The starting design is an antibody Fv set against a DUF2442 domain-containing protein from Bacillota. Its heavy chain (HC) reaches from a strand and loop of the target to a helical stretch, while its light chain (LC) covers the neighbouring loop and helices.

Target sequence: MLRPTAVKVEAVCAYQILVEFDNGEKKYFDVEPYIQGEWYGKLRILEYFKKVTTDGFTVVWPDGQDICPDELYDLGKLVS

Starting design: VH: QVQLQESGAELVRPGASVKLSCKASGYTFTDYIMNWVKQRPGQGLEWIGNINPFIGKTNYNQKFKDKATLTVDKSSNTAYIQLSSPTSEDSAVYYCTRWDADLDYWGQGTTLTVSA VL: DIQLTQSPALMSASPGEKVTMTCSASSSIDYLYWYQQKPRSSPKPWIYLTDNLVSGVPARFSGSGSGTSYSLTISSMEAEDAATYYCQQEYYSSWTFGGGTKLELK

Numbering runs sequentially along each chain, not by an antibody scheme, and binder residues carry HC or LC. Every structure and binding outcome here comes from computation rather than experiment.

At the outset, HC D31, HC I33 and HC F54 meet the target around V12 to A14, and the third HC loop lies against target Y15 and R44 to L46. LC Y31 rests on target G37 and G41, LC L49 touches target I45, and LC E90 pairs with target R44.

Predicted binding strength for the HC D31W/LC L49M variant is higher than for the starting design. In the first HC loop, aspartate forms a salt bridge with target K50. Tryptophan instead lies across target A11, V12, C13 and K50, keeping the backbone hydrogen bond to A14. In the second LC loop, methionine touches target I45 as leucine does. Elsewhere, HC K57 gains a salt bridge to target D30, and LC Y31 loses its hydrogen bond to target G37. This comparison cannot divide the credit, and both substitutions pass into the current lead.

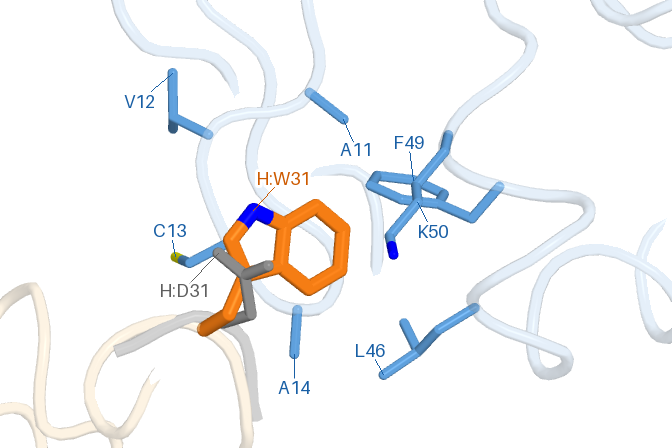
HC D31W beside target A11 to A14 and K50, with the old side chain gray, the new one orange and target residues blue. Dashes in these pictures mark polar contacts in a single prediction; a bond that most other predictions lack is treated as absent in the text.

The computed effect of LC Y92N on binding, judged against the current lead, is neutral. This tyrosine in the third LC loop rests on target P33 and Q36, whereas asparagine only grazes target E32. The ring's packing seems dispensable, but the substitution is not adopted.

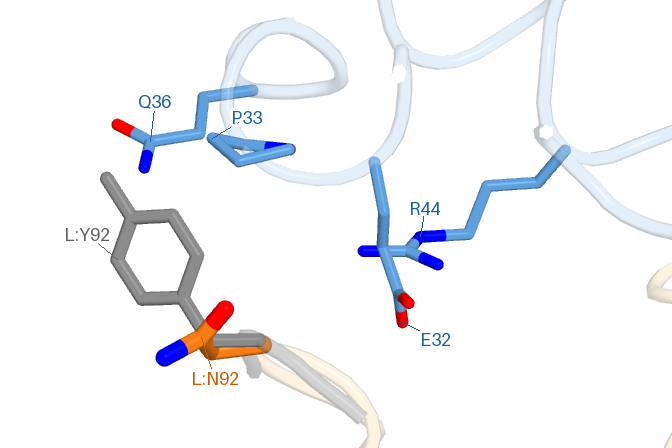
LC Y92N with target E32, P33, Q36 and R44.

Next is HC A101L/LC Y31L, and predicted affinity worsens greatly. In the current lead, HC A101 sits against target R44 and I45, while LC Y31 touches target G41 and R44 and hydrogen-bonds to the E38 backbone. The variant cannot be placed reliably on the target, so its contacts are unknown. Crowding at the alanine site or loss of the tyrosine could be responsible, and both substitutions are dropped.

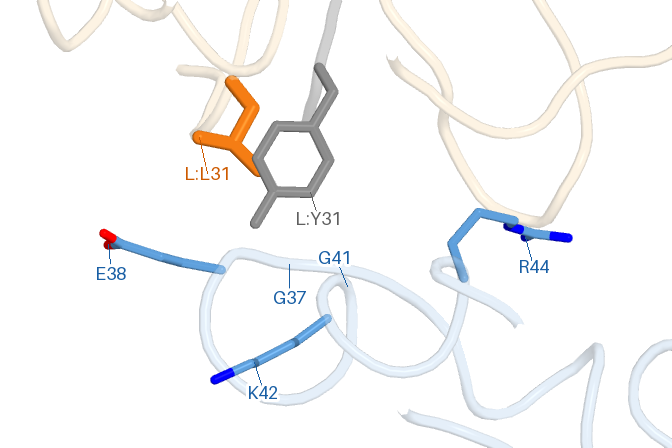
LC Y31L with target G37, E38, G41 and R44.

For the LC Y92R variant, the modelled interface binds no differently. Packing against target P33 and Q36 gives way to a backbone hydrogen bond with target E32. No salt bridge appears, so a positive charge near an acid need not pair with it. The current lead stands.

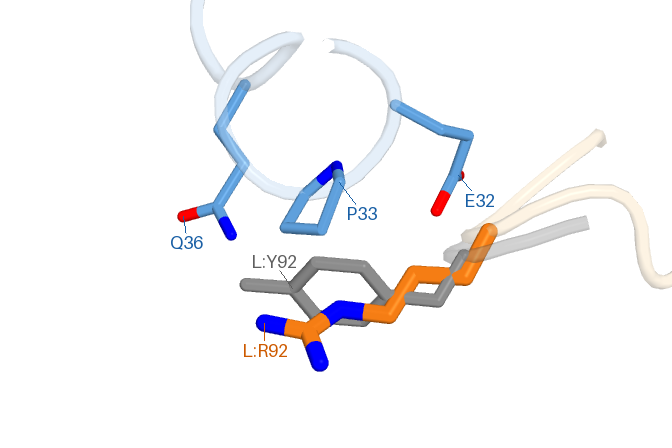
LC Y92R with target E32, P33 and Q36.

Under LC Y91H, predicted affinity does not move appreciably. The tyrosine only brushes target Q36, and histidine finds no lasting contact, as suits a peripheral position. HC K57 gains a salt bridge to target E32, while LC Y92 leaves target P33. Tyrosine stays.

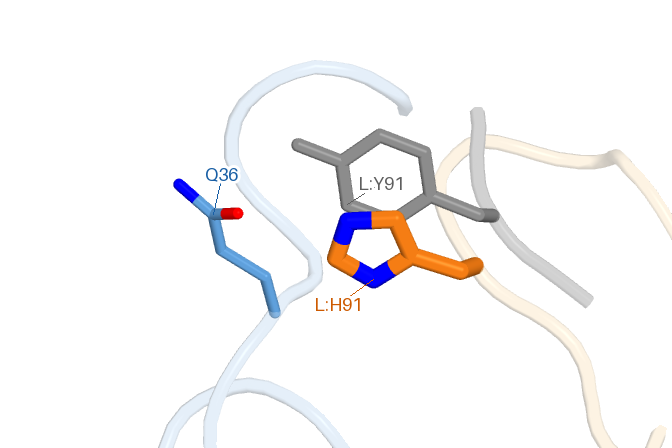
LC Y91H beside target Q36.

The LC Y91T variant keeps its predicted affinity. Threonine gives up the glancing contact with target Q36, and LC Y92 again leaves target P33. An aromatic ring appears unnecessary here, and the current lead is unchanged.

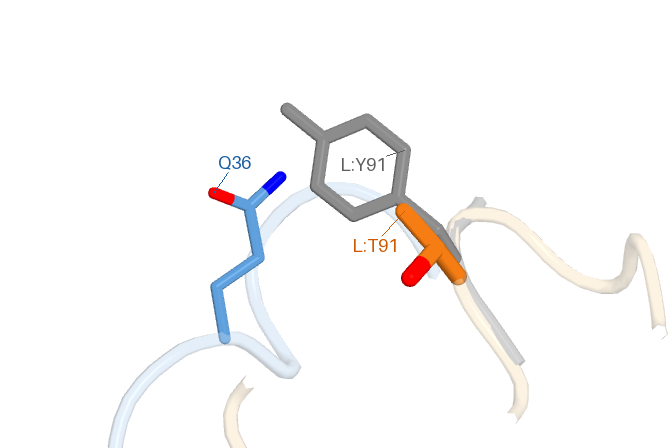
LC Y91T beside target Q36.

Computed binding strength for the LC M49I variant is lower than for the current lead. Both side chains touch target I45, but LC Y31 loses its hydrogen bond to the target E38 backbone. Isoleucine branches at the beta carbon, right beside the main chain, and may fit less easily than flexible methionine, which is retained.

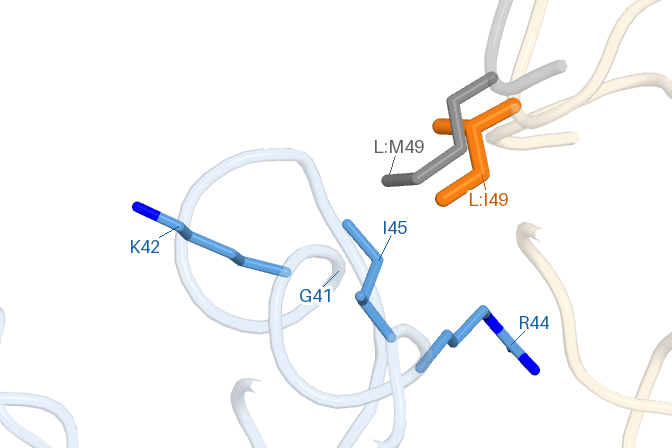
LC M49I with target G41, K42, R44 and I45.

The predicted effect of the reversion HC W31D is neutral. Aspartate trades the packing along target A11 to C13 for its former salt bridge with target K50, and the backbone bond to A14 persists. The current lead keeps tryptophan, although this result suggests that LC L49M supplies much of the earlier gain. The links from HC K57 to target D30 and from LC Y31 to target E38 also vanish at no evident cost, so losing the latter is a poor explanation for the isoleucine result.

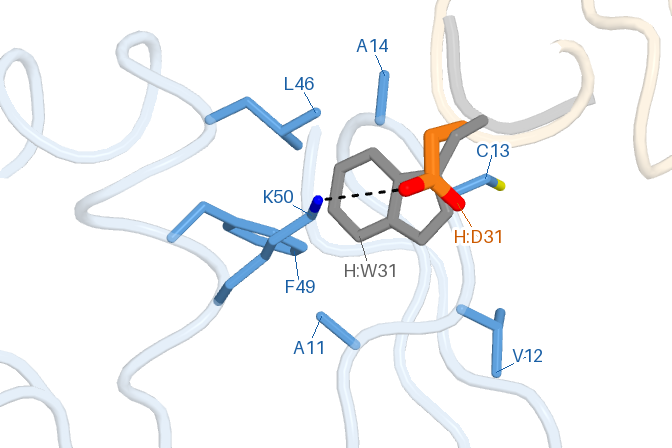
HC W31D with target A11 to A14 and K50.

With LC D30G, predicted affinity improves. In the first LC loop, aspartate touches target G37, hydrogen-bonds to its backbone and forms a salt bridge with target R44. Glycine merely skims target G37 and E38, and HC F54 loses contact with target V12. These losses do not explain the gain. Perhaps glycine relaxes the loop, or removes a charge uncomfortably near target E38. This variant becomes the current lead.

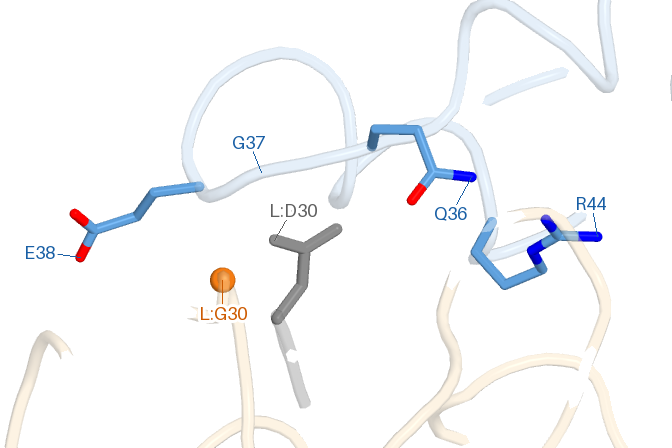
LC D30G with target Q36, G37, E38 and R44.

For the LC M49V variant, the modelled interface binds far worse. Valine still touches target I45, but contacts shift elsewhere. LC Y31 lets go of target E38 and HC N52 loses its hydrogen bond to target A14, while HC W31 adds contacts with target V12 and A14, and HC W99 with target Y15. Valine and isoleucine together suggest that this site needs reach without beta branching. Methionine stays.

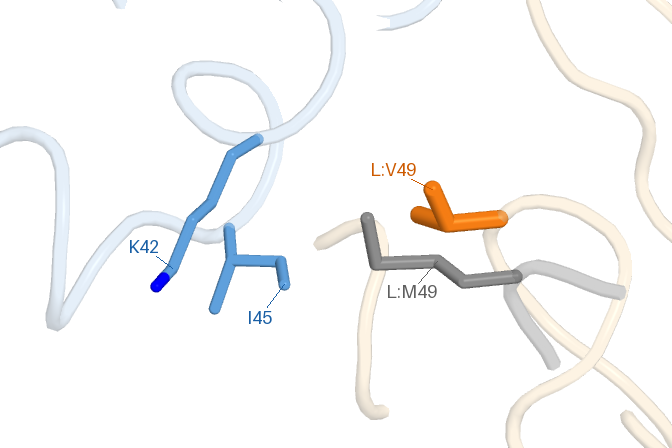
LC M49V with target K42 and I45.

Under HC W31V/HC I33F, predicted affinity moves sharply downward. Valine keeps the backbone bond to target A14 but loses the tryptophan's packing. Phenylalanine touches target A14 and Y15, as isoleucine does, and extends to E32, while HC N52 loses its bond to target A14. Since aspartate is tolerated at HC 31, bulk at HC 33 is a reasonable suspect, but neither substitution is tested alone. Neither is kept.

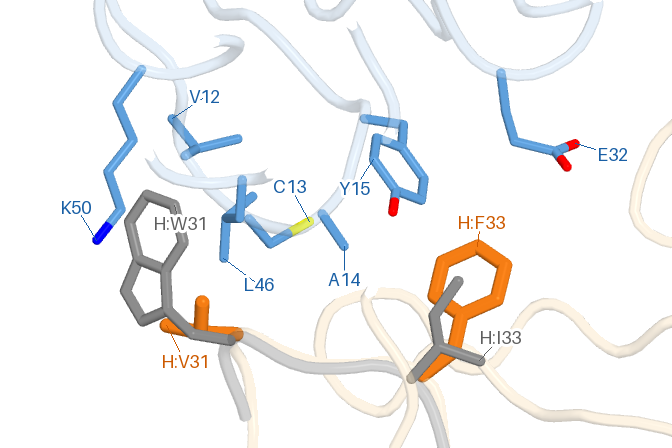
HC W31V/HC I33F with target V12 to Y15, E32 and K50.

The LC Y31G variant loses a great deal of predicted affinity and is set aside. Tyrosine lies on target E38 and G41 and hydrogen-bonds to the E38 backbone, whereas glycine holds no stable contact. A target glycine leaves the main chain exposed, and a flat ring probably covers that surface well. This single substitution shows that the tyrosine matters in the model.

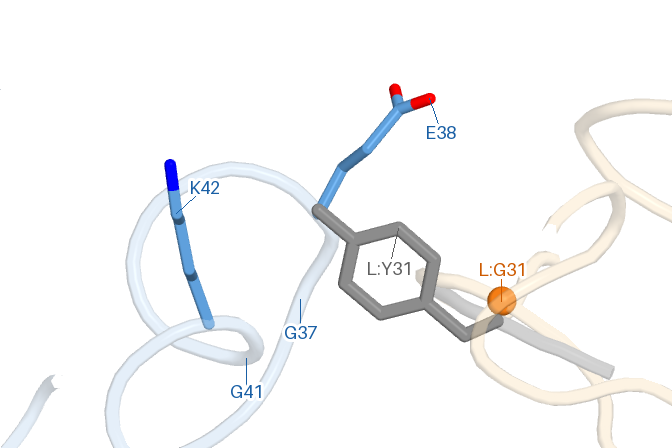
LC Y31G with target G37, E38, G41 and K42.

Predicted binding strength for the HC W99E variant is far higher than for the current lead. In the third HC loop, tryptophan leans on target R44. Glutamate forms a salt bridge with that arginine, and both touches and hydrogen-bonds to target Y15. This pairing plausibly outweighs repulsion from nearby target E32. HC W31 and HC F54 also gain contacts around target V12, while HC N52 loses its bond to target A14 and LC Y31 leaves target E38. The variant becomes the current lead.

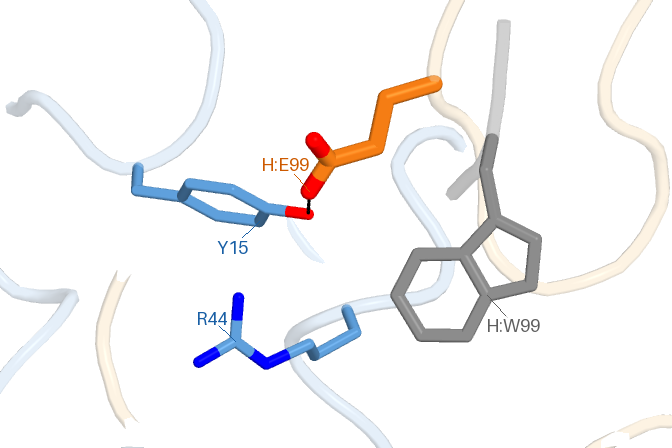
HC W99E with target Y15 and R44.

The computed effect of LC Y91W is neutral. The larger ring settles against target Q36, which tyrosine hardly reaches, but added contact at this edge seems to be worth little. It is not carried forward.

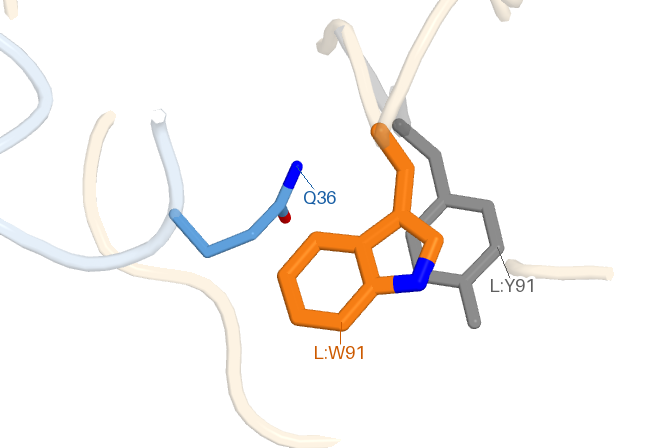
LC Y91W beside target Q36.

With HC F54I, predicted affinity is maintained. Phenylalanine in the second HC loop covers target V12 and C13, while isoleucine reaches only C13. A smaller hydrophobic group apparently suffices, though the current lead keeps phenylalanine.

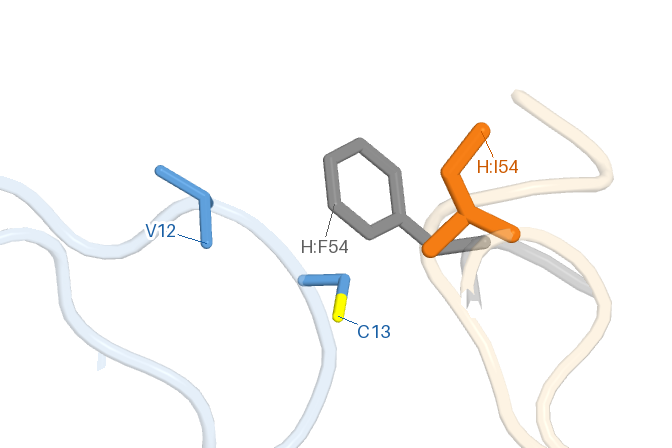
HC F54I with target V12 and C13.

When LC Y92N is made in this newer background, the modelled interface binds no differently. Tyrosine here rests on target P33 and Q36 and makes a backbone hydrogen bond with target R44, while asparagine just brushes Q36. These contacts again look dispensable, and the substitution is not adopted.

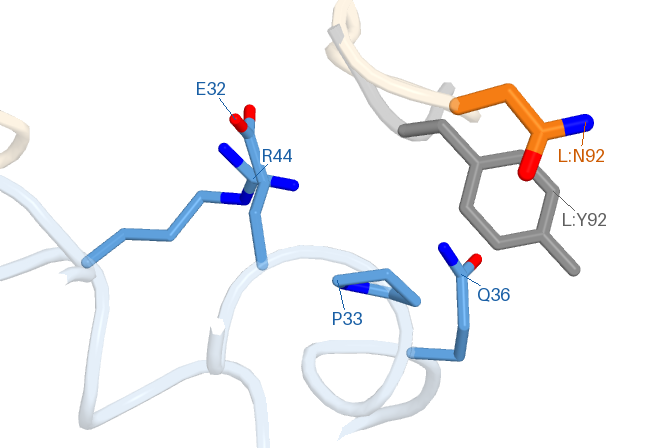
LC Y92N with target E32, P33, Q36 and R44.

The best design overall is HC D31W/HC W99E/LC D30G/LC L49M. It is predicted to bind far better than the start, and its interface is modelled with confidence.

Final design: VH: QVQLQESGAELVRPGASVKLSCKASGYTFTWYIMNWVKQRPGQGLEWIGNINPFIGKTNYNQKFKDKATLTVDKSSNTAYIQLSSPTSEDSAVYYCTREDADLDYWGQGTTLTVSA VL: DIQLTQSPALMSASPGEKVTMTCSASSSIGYLYWYQQKPRSSPKPWIYMTDNLVSGVPARFSGSGSGTSYSLTISSMEAEDAATYYCQQEYYSSWTFGGGTKLELK

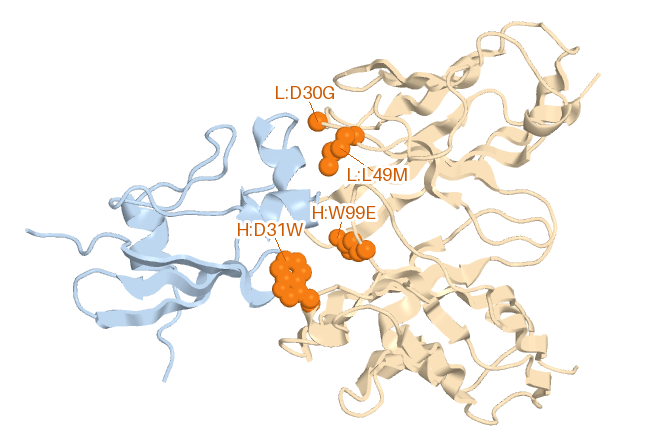
The whole final complex, with the target pale blue, the binder pale orange and side chains that differ from the start as orange spheres.

The predictions favor a binder organised around target R44 and its neighbours. Glutamate at HC 99 engages target R44 and Y15, with LC E90 pairing with the same arginine. Tyrosine at LC 31 covers target G37 and G41, glycine is preferred to aspartate at LC 30, and long, flexible methionine suits LC 49. HC D100 to D102 hold target R44 to L46, and HC I33 meets target A14 and Y15, though their separate contributions are untested.

There is more freedom at HC 31, which accepts tryptophan or aspartate, at HC 54, which accepts either hydrophobic residue tried, and at LC 91 and LC 92. The predictions argue against beta-branched residues at LC 49 and against stripping the ring from LC 31. Less certainly, because the evidence comes from paired substitutions, they also discourage added bulk at HC 33 and HC 101.